Biochemist: The target is a helix-turn-helix domain protein: MTIGKRIREVRLQNDMSLRDFAELIEVTDTAVMEWEKGISNIPFVCAIEIADRFDVKLNWLAGLED

The starting binder is a nanobody: QVQLQESGGGLVQPGGSLRLSCAASGLTVSTLGMGWFRQAPGKEREFVAMIGRLLGVTDYADSVKGRFTISRDNGKNTVYLQMDSLKPEDTAVYYCAAKTRYGGSIRRPEGIDSWGQGTQVTVSS

Co-folded model of the target and the binder:
């Protein structure tokens, strides 16, 4: 599963739209969409914030663990 | 196994304040995803607040944002919910919640693996 698909899984598991998710982590919904589709790479600090706000393992989110 | 015990609930007038405490034993609160949920009569248990175990980021339900504050005291192994500007709509049983495992949502009851017994908060004139 790609990093973008894992970001999408986290968002959908929490019943959030792109807009709600983006607002929570203080980025644009376009940025989230591009990360999810693999168009652009998520900045590391954003991945850390997602891991903390949604209580997921950072290594899993980064694709280093299944 | 973590055990959670809430305290600090009670009866308060609208506009008043209460501070709930959740004392944890068995595990250190800094290793847990921690939060608060509430359940009003006839309603489902709903998310109120969470504090992240990695950086200590905090998030709140929209209905309480700006009025409630979650915090953690690692020295006392306790998580708090400071509730200000209380409204009758805040009347509910408040539950301390902990996630020991990763996976599942900290914002949904199904993602929580440890609950306290609950403490009643009643806001009425």
């Amino acid at each position: 599963m790609t990093i973008g698909k894992r970001i999408r899984e986290v968002r959908l598991q929490n019943d959030m739209s792109l807009r709600d998710f983006a607002e929570l982590i203080e980025v644009t919904d376009t940025a989230v969409m591009e990360w999810e589709k693999g168009i652009s790479n998520i900045p590391f600090v954003c991945a850390i914030e997602i891991a903390d706000r949604f209580d997921v393992k950072l290594n899993w989110l980064a694709g280093l663990e299944d | 196994q973590v055990q959670l015990q809430e305290s600090g609930g009670g009866l308060v007038q609208p506009g008043g304040s209460l501070r709930l405490s959740c004392a944890a034993s068995g595990l250190t609160v800094s290793t847990l995803g921690m939060g608060w949920f509430r359940q009003a009569p006839g309603k489902e248990r709903e998310f109120v607040a969470m504090i992240g175990r990695l950086l200590g980021v905090t998030d709140y339900a929209d209905s309480v944002k700006g009025r409630f504050t979650i915090s953690r005291d690692n020295g006392k192994n306790t998580v708090y919910l400071q509730m200000d500007s209380l409204k009758p709509e805040d009347t509910a049983v408040y539950y301390c919640a902990a996630k020991t495992r990763y996976g599942g949502s900290i914002r949904r009851p199904e993602g929580i693996d440890s609950w306290g017994q609950g403490t009643q908060v009643t806001v009425s004139s």

Structural biologist: The structures and binding outcomes here are all computed, not measured.

Biochemist: The first variant has L55F and Y102K, numbering sequentially along each chain. Binder L55 touches target I48 and D52, and binder Y102 lies against target D55, V56 and K57. Does predicted binding go down?

Structural biologist: Yes, sharply, and no reliable pose emerges. Trading an aromatic ring for a positive charge near target K57 may hurt, as may the bulkier phenylalanine.

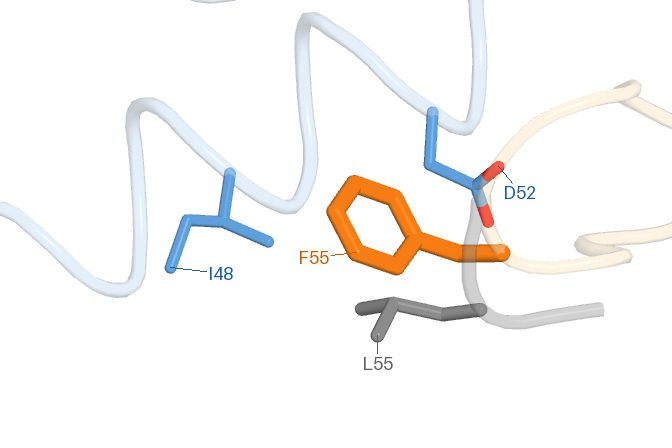
L55F beside target I48 and D52, with the old side chain gray, the new one orange and target residues blue. The close-ups each come from a single predicted structure, whose polar contacts are dashed; the text goes by what most predictions agree on, which may be fewer bonds.

Biochemist: Next come L54F and Y102F. Binder L54 rests on target A51 and D52, and the tyrosine covers target D55 through K57. Is this likely to make the binder stickier?

Structural biologist: No, it is predicted to be far less sticky, and its placement is uncertain. A ring may fit poorly at binder position 54, but that cannot be separated from losing the tyrosine hydroxyl.

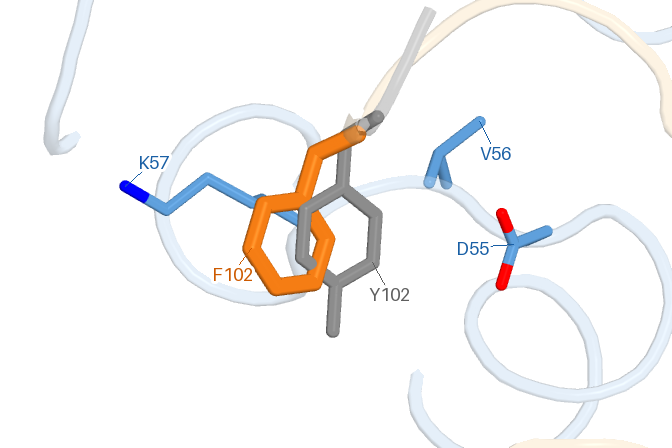
Y102F overlaid on the earlier pose, with target D55, V56 and K57.

Biochemist: Binder G56 hydrogen-bonds through its backbone to target D52, while binder R101 only grazes target D55. Any predicted benefit from G56F with R101Y?

Structural biologist: None. The pair is a large predicted liability, with no dependable pose. The CDR2 loop may need glycine's flexibility to curl around that aspartate.

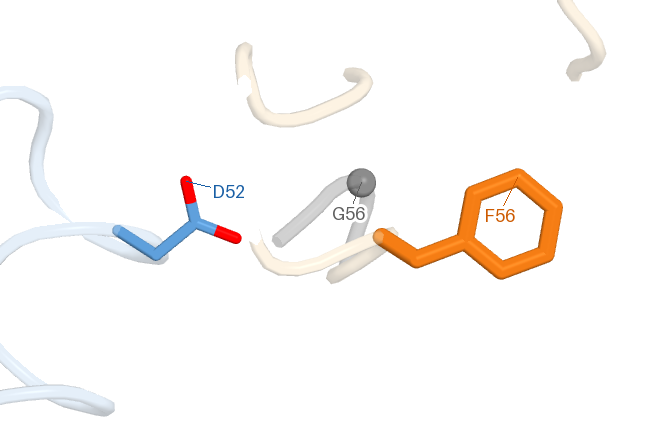
G56F overlaid on the earlier pose, with target D52.

Biochemist: Take M50R, G103H and I106Y. Binder M50 lies against target R53, while binder I106 contacts target D55 and binder G103 just brushes it. Is this variant predicted to be the better binder?

Structural biologist: No, predicted far worse, with no trustworthy contacts to read. The new arginine may repel target R53, or the rings may crowd the CDR3 loop.

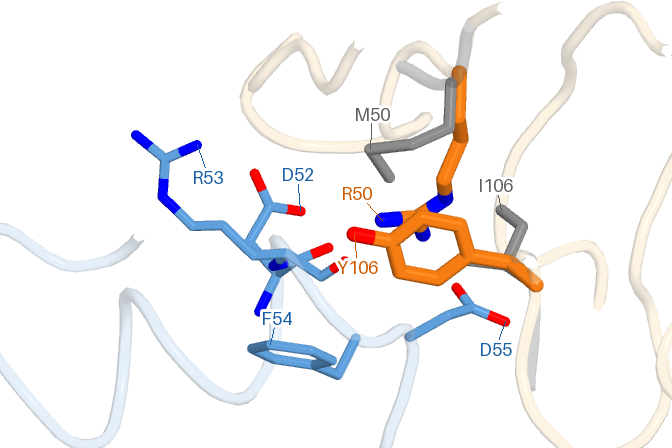
M50R and I106Y overlaid on the earlier pose, with target D52 through D55.

Biochemist: Binder D59 touches target L24 and forms a salt bridge with target R53. Binder R107 bonds to that arginine's backbone and rests on target F54, while binder G104 skims target Q13 and F54. What are D59Y, G104R and R107N likely to do?

Structural biologist: Greatly diminish predicted binding. No clear pose is found, though losing the charge partner of target R53 plausibly contributes.

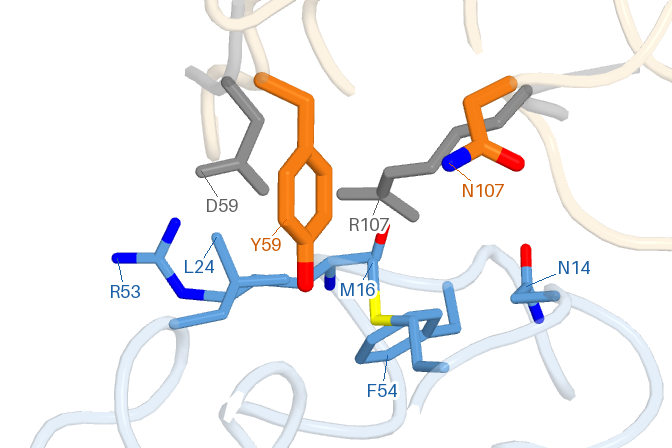
D59Y and R107N overlaid on the earlier pose, with target L24, R53 and F54.

Biochemist: Binder Y102 covers target D55 through K57, and binder R108 pairs with target D15. Is Y102W with R108T a neutral change?

Structural biologist: No, it is predicted to be beneficial, making this the best design so far. Tryptophan covers the same residues, perhaps more fully, while threonine makes no lasting contact. Binder K99 gains a hydrogen bond to the backbone of target D55, and binder L55 stops packing against target D52. The old salt bridge appears dispensable.

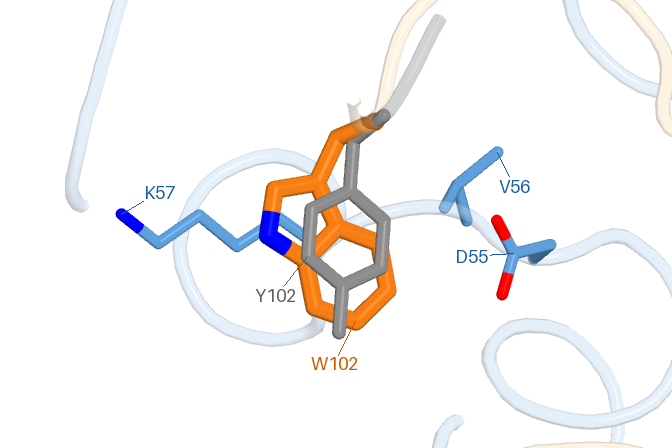
Y102W with target D55, V56 and K57.

Biochemist: Keeping both, consider R53N and T58Y. Binder R53 bonds through its backbone to target D52 and forms a salt bridge with target D55; binder T58 hardly reaches target R53. Does modelled binding drop?

Structural biologist: Yes, it is predicted to drop steeply, leaving the pose unresolved. Neutral asparagine cannot keep the salt bridge, which may be part of the cause.

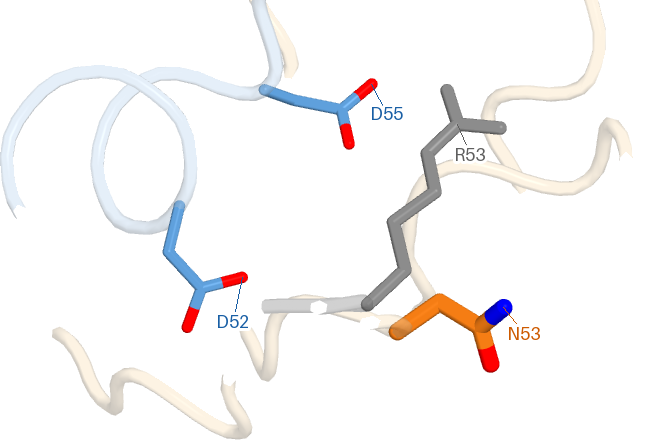
R53N overlaid on the earlier pose, with target D52 and D55.

Biochemist: Binder L54 sits on target A51 and D52, and binder V57 on target D52 and R53. Are L54I and V57I likely to make the binder stickier?

Structural biologist: Yes, predicted stickier, and both join the best design so far. The contacts survive, including both backbone bonds to target D52. Binder I57 also reaches target E49, and binder L55 settles against target D52 again. Modest aliphatic changes probably improve the fit without disturbing the loop.

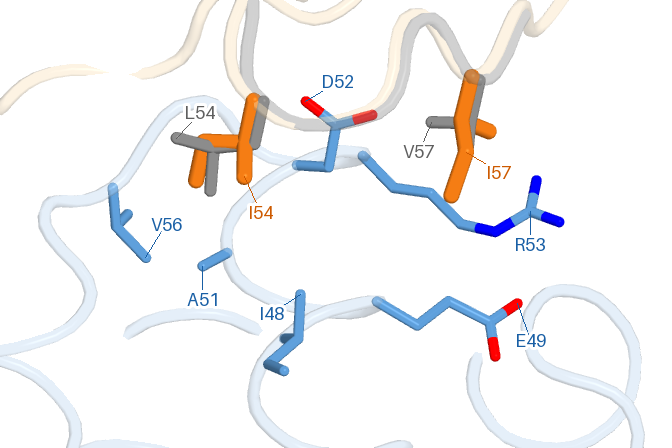
L54I and V57I with target E49, A51, D52 and R53.

Biochemist: Binder G52 grazes target D52, and binder R107 contacts target R53 and F54. Any expected benefit from G52E with R107F?

Structural biologist: None, they are a major predicted liability, with no convincing pose. Glutamate would put a negative charge beside the target's aspartate, though either replacement could be responsible.

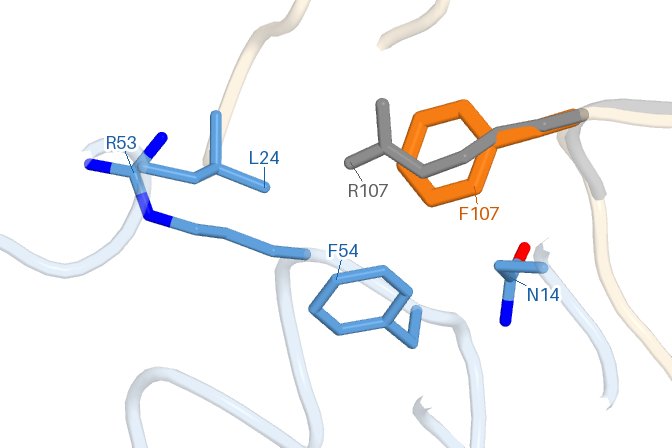
R107F overlaid on the earlier pose, with target N14, L24, R53 and F54.

Biochemist: G33Y, G52D and G104R replace glycines that lightly touch target D55, D52 and Q13, respectively. Is this variant predicted to bind better?

Structural biologist: No, predicted much worse, and it cannot be placed reliably. These glycines may sit where a side chain has little room.

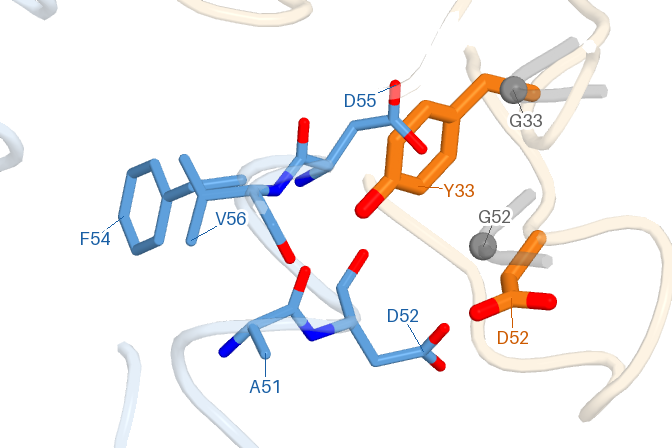
G33Y and G52D overlaid on the earlier pose, with target A51, D52 and D55.

Biochemist: Binder M50 leans on target R53, and binder R107 contacts that residue's backbone and target F54. What are M50Q and R107G likely to do?

Structural biologist: Diminish predicted binding. Glutamine bonds to the backbone of target R53, but glycine holds no steady contact. CDR3 gains bonds to target Q13 and D55 and swaps one at target N14, while binder K99 loses its packing and hydrogen bond with target D55. The gains apparently fail to offset the losses.

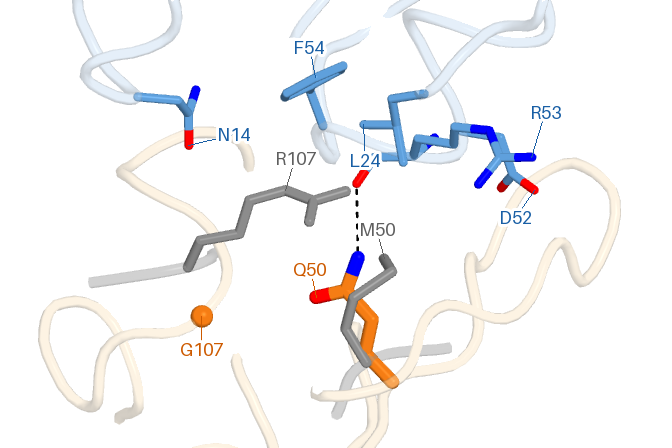
R107G and M50Q with target D52, R53 and F54.

Biochemist: Binder G52 skims target D52, binder I54 contacts target A51 and D52, and binder I57 spans target E49, D52 and R53. Are G52N, I54F and I57T neutral together?

Structural biologist: No, they are predicted to be highly detrimental, and the pose is doubtful. Phenylalanine at binder position 54 again accompanies a large loss, suggesting a poor fit without isolating it.

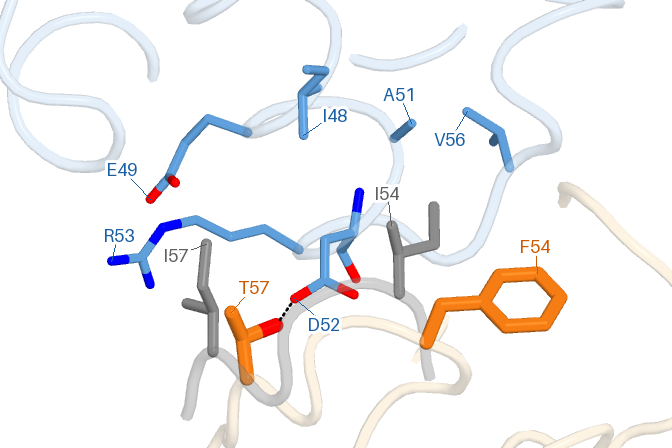
I54F and I57T with target E49, A51, D52 and R53.

Biochemist: Binder G33 brushes target D55, and binder L55 lies against target I48 and D52. After G33R and L55A, does predicted binding fall?

Structural biologist: Yes, a long way. Arginine contacts target D55 and bonds to the backbone of target D52, but alanine keeps only its backbone bond. Binder M50 and D59 lose their packing and salt bridge with target R53, and binder K99 loses a hydrogen bond. Uncovering hydrophobic target I48 and accommodating arginine may both be costly.

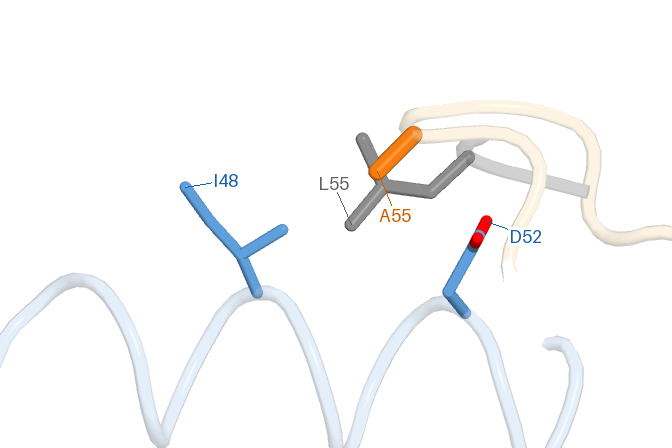
L55A with target I48 and D52.

Biochemist: Binder G52 scarcely meets target D52, and binder S105 hydrogen-bonds to target N14. Are G52S and S105D likely to make the binder stickier?

Structural biologist: No, predicted much less sticky. The new serine bonds to target D52, but binder G56 loses its bond there, and binder M50 and I54 lose packing, despite some gains elsewhere. The aspartate finds no stable partner. Serine may distort CDR2, and target D15 may repel the added acid.

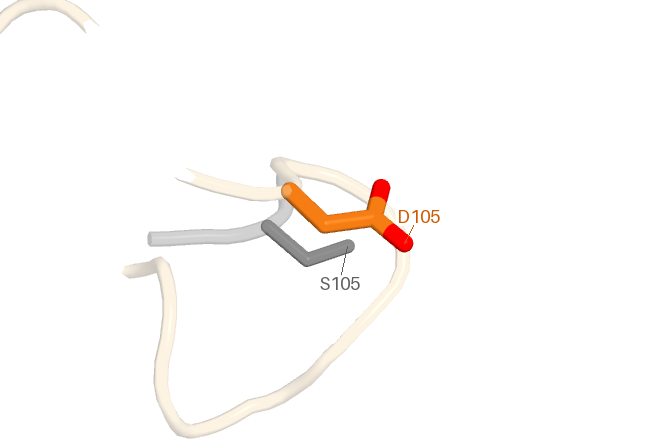
S105D with the old binder laid onto the new pose and no target residue close enough to draw.

Biochemist: Binder L55 touches target I48 and D52, binder S105 bonds to target N14, and binder I106 rests on target F54 and D55. Any benefit from L55I, S105R and I106V?

Structural biologist: Yes, a predicted benefit, and all three enter the best design so far. Isoleucine keeps leucine's contacts. Arginine bonds to the backbone of target Q13 and forms a salt bridge with target D15. Valine touches target F54 and bonds through its backbone to target N14, while binder G103 gains a backbone-to-backbone bond with target D55. Together these seem to outweigh lost packing at binder M50 and lost hydrogen bonds at binder K99 and R107.

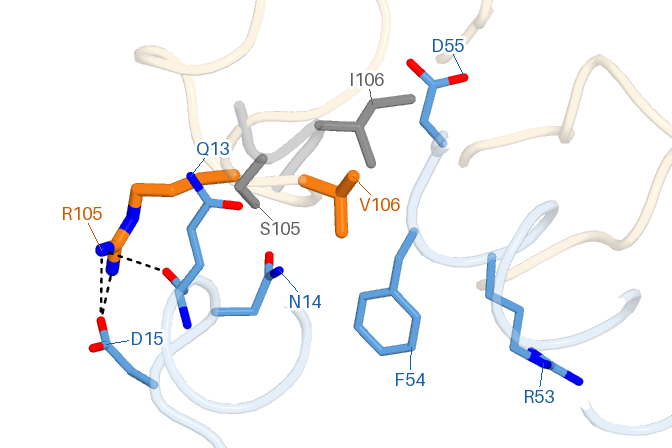
I106V and S105R with target Q13, N14, D15 and F54.

Biochemist: Now G52K, R53G and G56H. Binder G52 grazes target D52, binder R53 and G56 offer it backbone bonds, and that arginine also pairs with target D55. Is this variant predicted to be better?

Structural biologist: No, predicted far worse, without a credible pose. It removes a salt bridge and probably reshapes the turn around target D52.

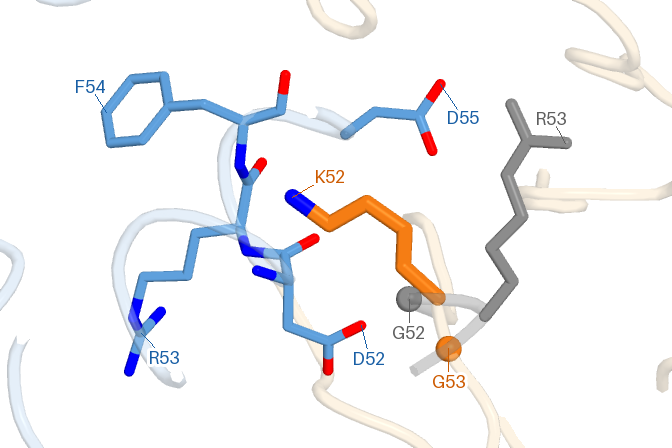
G52K and R53G overlaid on the earlier pose, with target D52 through D55.

Biochemist: Binder R105 engages target Q13 and D15, and binder V106 meets target N14 and F54. What are R105S and V106L likely to do?

Structural biologist: Weaken predicted binding. Serine only brushes target N14, and leucine shifts onto target D55. Binder R107 regains its bond to target R53, but binder D59 loses its salt bridge. Releasing target Q13 through D15 probably contributes.

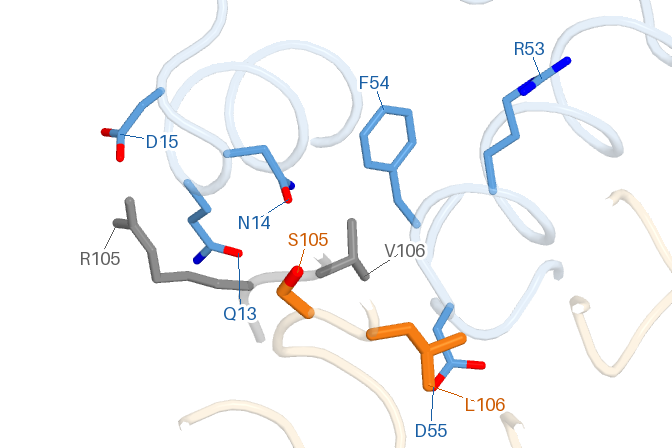
V106L and R105S with target Q13, N14, D15, F54 and D55.

Biochemist: Binder I55 contacts target I48 and D52, binder D59 pairs with target R53, and binder G103 bonds to the backbone of target D55. Is combining I55V, D59L and G103R neutral?

Structural biologist: No, it is predicted to be very detrimental, with no settled pose. The missing salt bridge, reduced packing or a stiffer CDR3 could each matter.

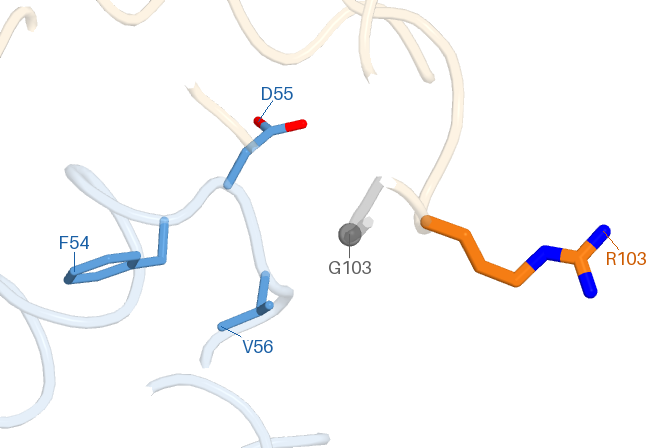
G103R overlaid on the earlier pose, with target F54, D55 and V56.

Biochemist: Which design is best overall?

Structural biologist: The one carrying L54I, L55I, V57I, Y102W, S105R, I106V and R108T. It has a confidently modelled interface and is predicted to bind far better than the start: QVQLQESGGGLVQPGGSLRLSCAASGLTVSTLGMGWFRQAPGKEREFVAMIGRIIGITDYADSVKGRFTISRDNGKNTVYLQMDSLKPEDTAVYYCAAKTRWGGRVRTPEGIDSWGQGTQVTVSS

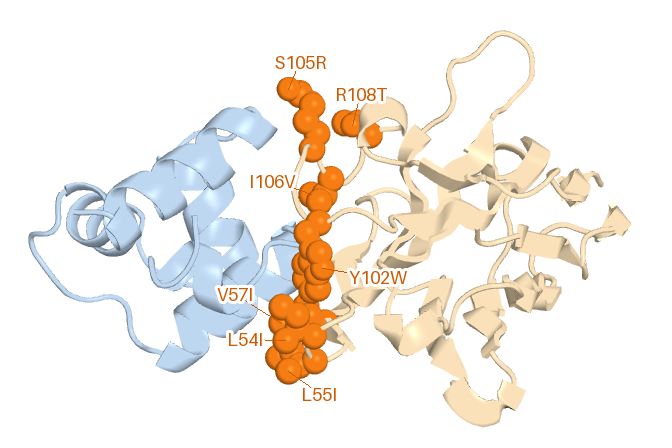
The final complex, with the target pale blue, the binder pale orange and side chains that differ from the start as orange spheres.

Biochemist: What does this target want from a binder?

Structural biologist: The predictions favor a CDR2 whose backbone, from binder position 53 through 57, hydrogen-bonds to target D52. Isoleucines at 54, 55 and 57 cover the surrounding target helix. They also favor matched charges, with binder R53 and K99 facing target D55, binder D59 facing target R53, and binder R105 facing target D15. In CDR3, they prefer tryptophan at 102 across target D55 through K57, glycine at 103 for backbone contact, and compact valine at 106 against target F54.

They disfavor replacing the binder's glycines at 33, 52, 56, 103 and 104, putting phenylalanine at 54 or 55, shrinking 55, or removing binder R53, D59 or R107. Every variant combines replacements, so each single-position preference remains an inference.